Substitutions in a minibinder against an Azospirillum HEPN domain protein

A glutamate on one of the target's helices sits ringed by binder phenylalanines and paired with a binder arginine. It belongs to a mostly helical site on an Apea-like HEPN domain-containing protein from Azospirillum, approached here by a 74-residue minibinder. Structures and outcomes alike are computed, so every statement about binding is a prediction with no measurement behind it.

Target sequence: MKMYCAIGMIAVSWAQLEDMVSLCISRLLGTDHTEFLPIASNMQIKARFDALKAIAGLRLPADEAKALIARCDEALELGRERNKILHGSWIQGETDDVAIRLNYRAHGRISTDAPVISAREIAETSDRITMLTEGFAQTLQRLGLFDPKNPMRSPARDPGRTPEPPLAPLAPLD

Starting binder: MRRLLAFFVHFPRLFYPDGRPVISVTITVVYLEDDGSITVETHDFPDFSDPDTRREFRRFRRAMLEELLDEFDS

The two are predicted to dock like this:
Amino acid sequence: MKMYCAIGMIAVSWAQLEDMVSLCISRLLGTDHTEFLPIASNMQIKARFDALKAIAGLRLPADEAKALIARCDEALELGRERNKILHGSWIQGETDDVAIRLNYRAHGRISTDAPVISAREIAETSDRITMLTEGFAQTLQRLGLFDPKNPMRSPARDPGRTPEPPLAPLAPLD
Amino acid sequence: MRRLLAFFVHFPRLFYPDGRPVISVTITVVYLEDDGSITVETHDFPDFSDPDTRREFRRFRRAMLEELLDEFDS
């Protein structure tokens, strides 16, 4: 139970980060975010971070660009950790909150010196991802990139829209 | 008696209460009740341009993480 809940948390937090990065790109380019979504969905996340770093260097003051680029680099490092968590094979460790990640190698053997990882470590990684997403969100707010007078055709500009329901806790998330 | 199972943080969520664009953040908290049922609570932080809202969000998120880690250690 604990391990699956922790894995779910990191999956959701990473999805929120990816969405925020795509929003940052569209806002810095001045494009409609809805029109950018098909483009973003065809970009690997590394490519999106690389694009965001380049656009930050072109469009932002030097201090803001440097901070955003550093945040992108930290996010890429956490993305490598998230990939190890989600794409490894798992067997249950000594307790319900511990798992052993099998390290598959190209020579067709399973290495069993893979680290033991806990639900605690996964939840802490999820929190670090959320803190990065907060940083991207605050940059957008500070720079005023959501200004409705210079719109990017966000669906949120439609005040009659029904609010989205909260995410289901144990189902795939938005 | 209920046990914290997980919490989820959702961005972006835009509100225009006075025509201003804001980022709104929602934390969904999931509990397991003693009878095996699931309780879901939603906590809103509606204006991320407001430093008090950001402070309350960080405080709440940290409290949830500490409670979850405590549950994991029990």

That glutamate is E134. Each variant is built on the incumbent, the best design so far, and compared with it. Substituted positions are the binder's, and the residues they touch are the target's.

The first variant changes F to R at position 7 and E to P at position 71. F7, in the first strand, rests on target M9, and helical E71 makes a backbone hydrogen bond to K2. Predicted affinity falls sharply, and no reliable binding mode emerges. Arginine may suit the methionine poorly, or proline may distort the helix.

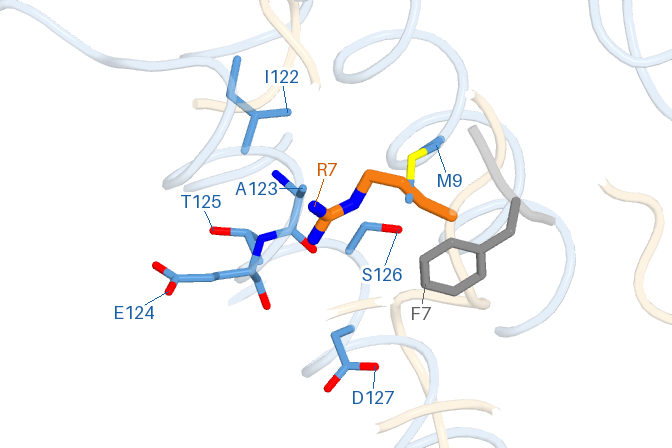
F to R at position 7, overlaid on the earlier pose near target M9 and D127, with the old side chain gray, the new one orange and target residues blue. Here and below, any dashes link polar atoms that lie close in one sampled model; the text counts only contacts that most of the models share.

Next come V to H at position 22 and L to D at position 69. V22, in the third strand, grazes Q141, while helical L69 lies against R120 and E124. The variant ranks far worse and cannot be placed with confidence. Aspartate offers little nonpolar surface and may repel E124, though the histidine could also contribute.

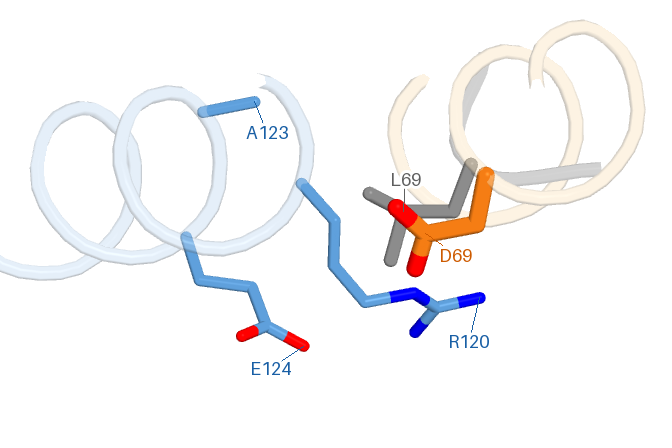
L to D at position 69, overlaid on the earlier pose beside target R120, A123 and E124.

Another variant combines H to F at position 10, P to S at position 21, L to R at position 65 and F to L at position 72. H10 brushes V12 and Q16 from the first strand, and P21 touches F146 from the third. On the helix, L65 meets D127, and F72 covers K2, A119 and R120, hydrogen bonding to K2 through the backbone. The set is predicted to be very harmful. With no dependable pose, the cause is unresolved.

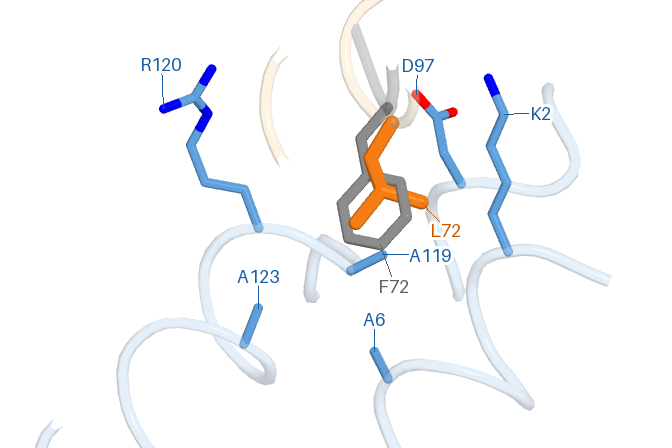
F to L at position 72, near target K2, A119 and R120.

The strands then receive A to K at position 6, H to V at position 10, V to Y at position 22 and I to L at position 23. A6 touches M9, and H10 and V22 make only glancing contact. I23 lies against A137, Q141 and F146, with a backbone hydrogen bond to Q141. These substitutions are predicted to destabilize the complex severely, leaving its geometry uncertain. A long, charged lysine crowding M9 is one possible reason.

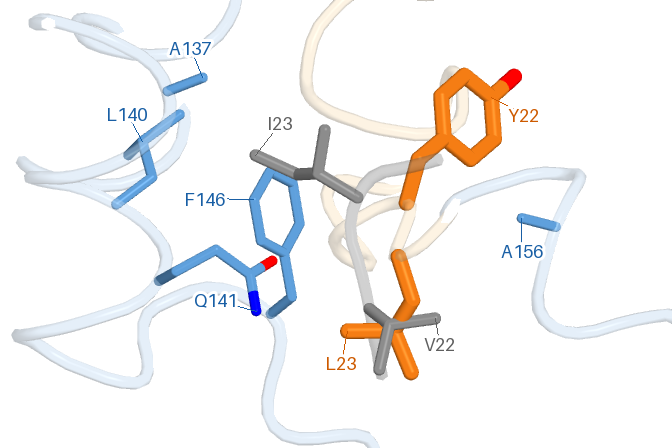
I to L at position 23 and V to Y at position 22, overlaid on the earlier pose near target A137, Q141 and F146.

H to F at position 10 and L to R at position 65 return, with R to F at position 13 and Y to D at position 16. H10 skims V12 and Q16, L65 touches D127, and second-strand R13 and Y16 have no steady partner. The combination is predicted to be harmless, ranking about level, and the incumbent stays. F10 settles on V12 and Q16, F13 reaches L23 and F146, and R65 forms salt bridges with E124 and D127, while D16 makes no lasting contact. Why the added contacts bring no gain is unclear.

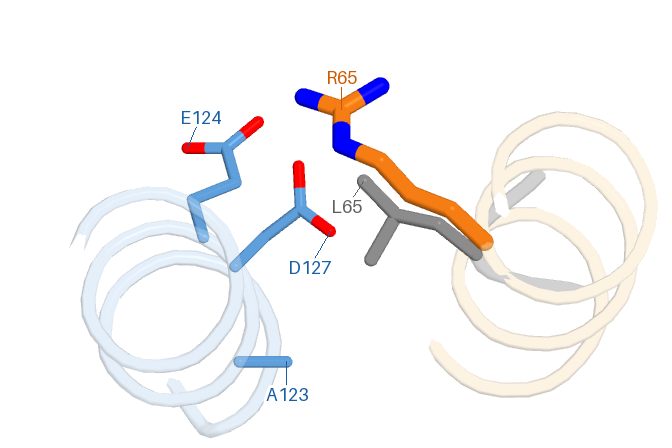
L to R at position 65, beside target A123, E124 and D127.

The next substitutions are H to K at position 10, P to W at position 12, L to M at position 68 and D to A at position 73. H10 and loop residue P12 lie at the edge of Q16, helical L68 touches M9, and D73 forms a salt bridge with R120. Predicted affinity falls steeply, with no trustworthy pose. Alanine cannot keep the salt bridge, and tryptophan may disturb the loop, but neither effect is isolated.

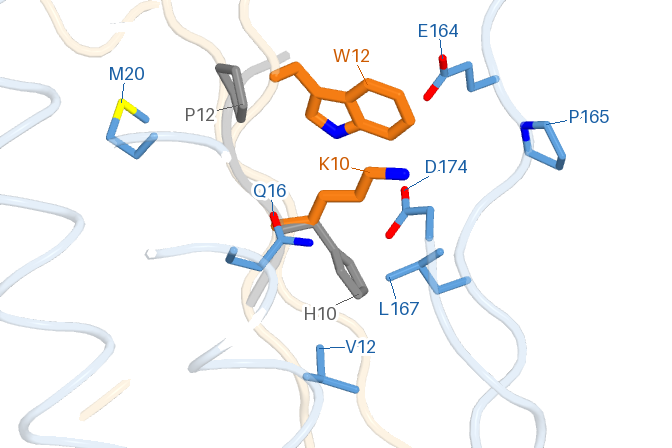
H to K at position 10 and P to W at position 12, overlaid on the earlier pose near target V12, Q16 and M20.

A further variant takes P to L at position 21 and L to F at position 69, where the old residues touch F146 and the R120 and E124 pair, respectively. It ranks better and becomes the incumbent. F69 keeps both partners, L21 only skims L23 and Q141, and binder R61 loses M131. The contacts explain little, though a ring may cover the aliphatic stems of R120 and E124 more fully, and leucine may fit a strand better than proline.

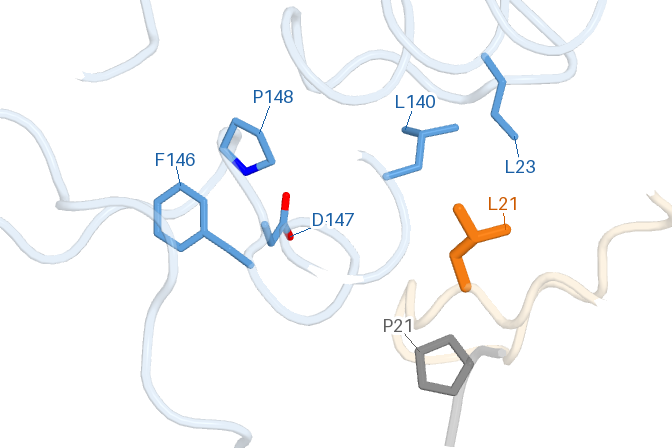
P to L at position 21, near target L23, F146 and P148.

F to Y at position 15 is then paired with L to R at position 65. F15, in the second strand, has no steady target contact, and L65 rests on D127. The pair is predicted to diminish binding greatly, and no convincing pose results. Since R65 appeared in a level variant, suspicion leans toward the tyrosine hydroxyl, although the background differs.

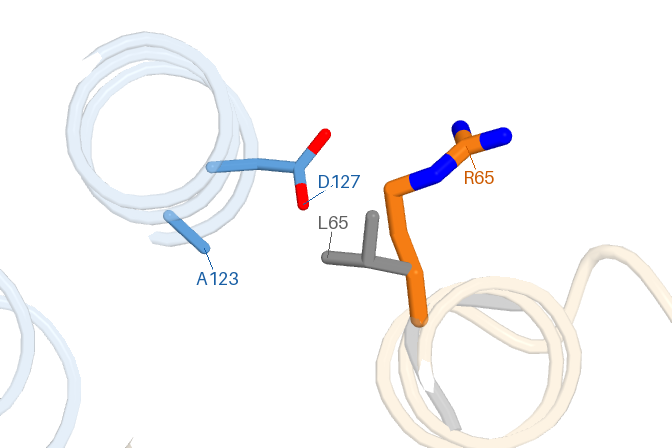
L to R at position 65, overlaid on the earlier pose beside target A123 and D127.

Next are R to F at position 13 and F to Y at position 48. In the incumbent, R13 touches L23, and loop residue F48 lies on E134 and A137. Predicted affinity rises, and both substitutions are carried forward. F13 spreads across D19, M20 and L23, while Y48 keeps its packing and adds a hydrogen bond to E134. Binder L21 now meets R27 and F146, pairing backbones with the latter, although binder I23 leaves A137. Wider nonpolar coverage and the new hydrogen bonds plausibly all contribute.

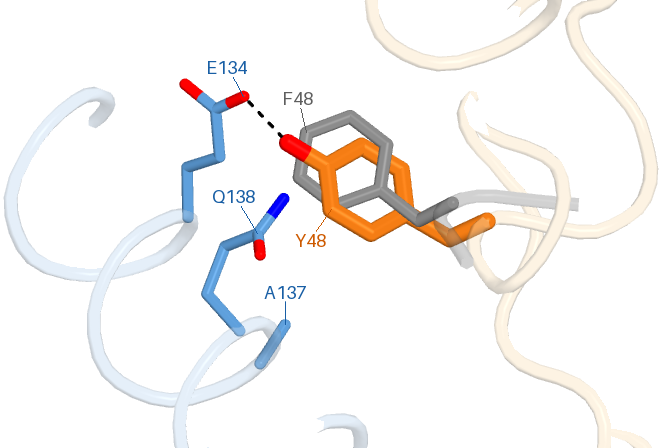
F to Y at position 48, beside target E134, A137 and Q138.

The helix then takes R to I at position 61 and F to R at position 72. R61 forms a salt bridge with D127 and touches M131, and F72 lies among K2, A119 and R120. The variant ranks much worse and has no well-defined pose. The charges look unfavorable at both sites, since D127 loses a partner and an arginine arrives beside positive K2 and R120.

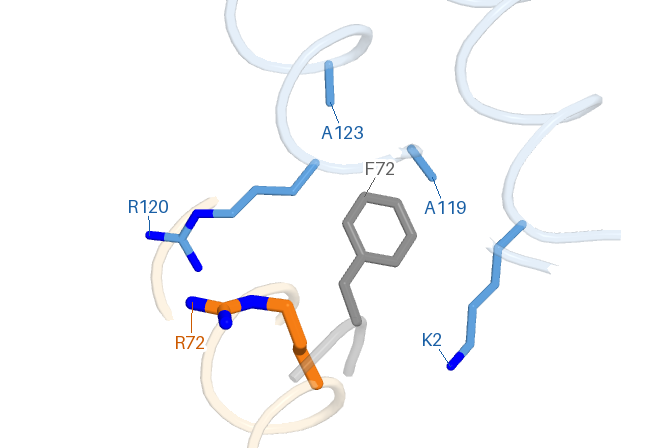
F to R at position 72, overlaid on the earlier pose near target K2, A119 and R120.

Another pair is F to L at position 13 and D to A at position 18. F13 spans D19, M20 and L23, while loop residue D18 just reaches R153. This is predicted to be harmful. L13 retains only L23, and A18 has no steady partner. The smaller leucine probably covers too little of the patch, though the aspartate's loss may matter too.

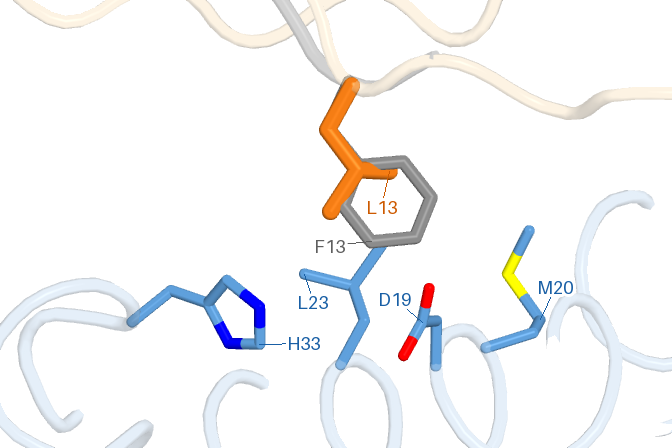
F to L at position 13, near target D19, M20, L23 and H33.

L to Q at position 21 comes with F to I at position 72. L21 touches L23, R27 and F146, sharing a backbone hydrogen bond with F146, and F72 contacts K2, A119 and R120. Predicted affinity falls. Q21 hydrogen bonds to R27 and touches P148 but gives up L23 and F146, while I72 trades packing on K2 for a backbone hydrogen bond. Binder F13 also slips off D19 and M20. The polar gains apparently do not repay the lost packing.

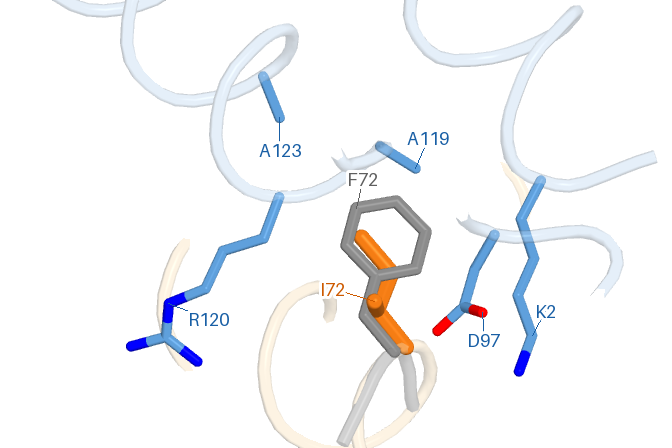
F to I at position 72, near target K2, A119 and R120.

The next variant carries F to L at position 11, I to V at position 23, Y to F at position 48 and D to Q at position 73. Loop residue F11 lies against M20, T130, T133 and E134, with a backbone hydrogen bond to Q16. I23 touches M20, L23 and F146, Y48 hydrogen bonds to E134, and D73 pairs with R120. The set is predicted to destabilize the complex strongly. L11 contacts only Q16 and T133, V23 only F146, F48 loses the hydrogen bond and Q73 the salt bridge. Each substitution gives something up, so the cost is probably shared.

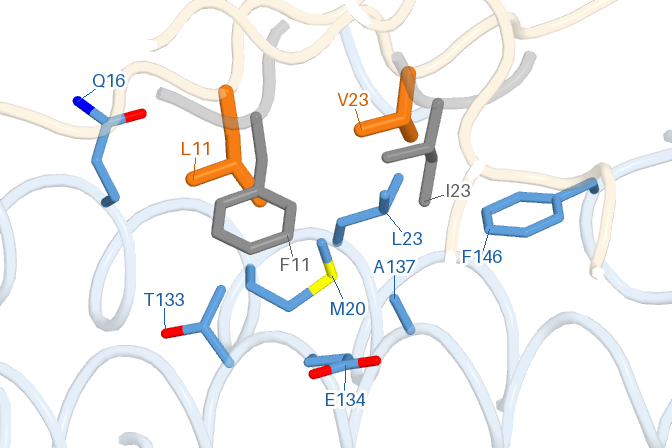
F to L at position 11 and I to V at position 23, near target Q16, M20, T133 and F146.

F to K at position 11 is joined by F to W at position 69. F11 sits among M20, T130, T133 and E134, and F69 on R120 and E124. The variant ranks far worse, with no credible placement. Lysine may be unable to replace the ring's packing even with E134 nearby, and tryptophan may be too bulky.

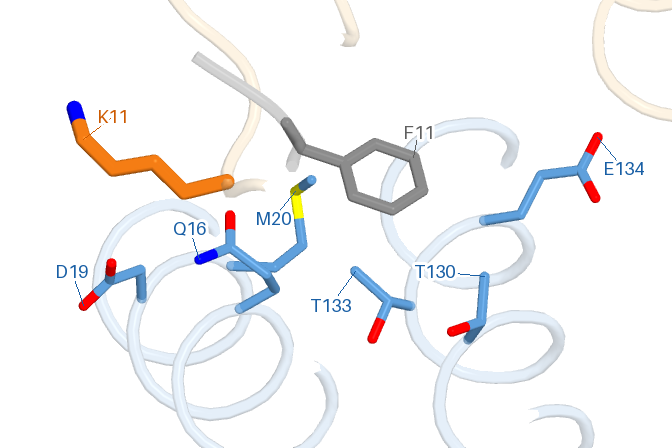
F to K at position 11, overlaid on the earlier pose near target M20, T130, T133 and E134.

Then come H to F at position 10, T to L at position 28, L to R at position 65 and F to L at position 72. H10 now rests on V12 and Q16, fourth-strand T28 has no steady partner, L65 touches D127, and F72 meets K2, A119 and R120. Together they are predicted to boost binding, and this becomes the incumbent. F10 and L72 keep the same partners, L28 stays off the interface, R65 adds a salt bridge to D127, and binder F69 gains A123. The charge pairing may help, but is not isolated. The substitutions at 10, 65 and 72 fared badly alongside S21 on the starting design, which points to that serine or to the background.

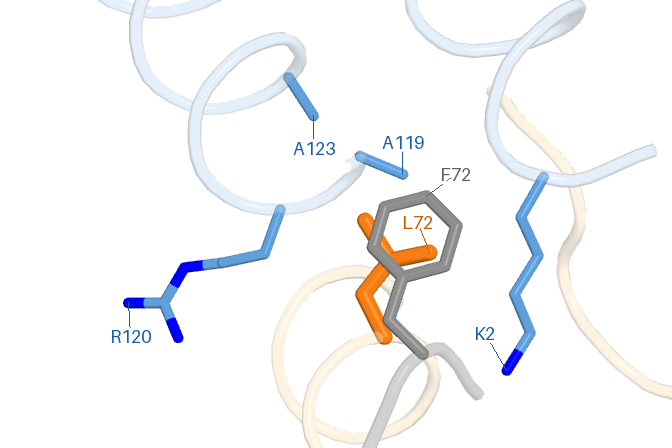
F to L at position 72, beside target K2, A119, R120 and A123.

A further set is F to I at position 13, R to N at position 58, R to Y at position 65 and L to Y at position 68. F13 covers D19, M20 and L23, helical R58 and R65 form salt bridges with E134 and D127, and L68 touches M9. Predicted affinity falls a long way. I13 keeps only L23, and N58 hydrogen bonds to E134. Both tyrosines touch M9 and A123, with Y65 hydrogen bonding to the backbone of D127 and Y68 to that of K2. These contacts seem unable to offset the lost salt bridges and ring.

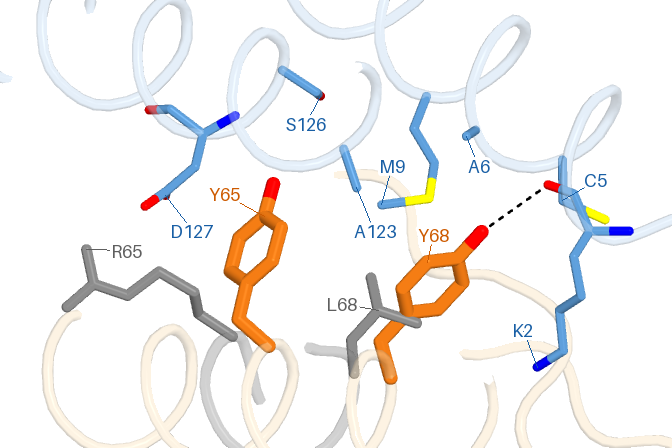
R to Y at position 65 and L to Y at position 68, near target K2, M9, A123 and D127.

The best design overall carries F10, F13, L21, L28, Y48, R65, F69 and L72. It ranks far better than the start, and its interface is predicted with confidence.

Final binder: MRRLLAFFVFFPFLFYPDGRLVISVTILVVYLEDDGSITVETHDFPDYSDPDTRREFRRFRRAMREELFDELDS

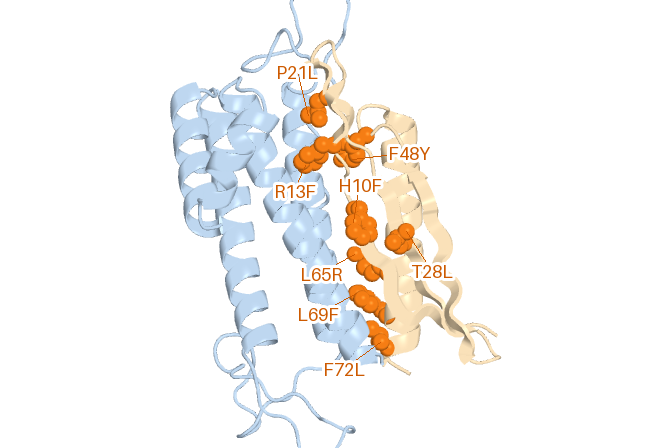
The whole final complex, with the target pale blue, the binder pale orange and side chains that differ from the start as orange spheres.

The predictions favor broad nonpolar coverage of this target, supported by matched charges, although most substitutions were tested only in groups. The binder's first strand and L68 cover target M9, and F10 lies on V12. Phenylalanines at binder positions 11 and 13 cover the surface around target M20, T133 and L23, while nonpolar side chains at 21 and 23 meet F146. Target E134 is served by binder Y48 and R58, D127 by arginines at 61 and 65, and R120 by D73, with F69 and L72 packed alongside.

The predictions disfavor variants that shrink the side chains at 11, 13 or 23, put polar residues at 21, or remove the salt bridges. They also weigh against charge at the packing positions 6, 7, 11, 69 and 72, especially a positive residue beside target K2 and R120.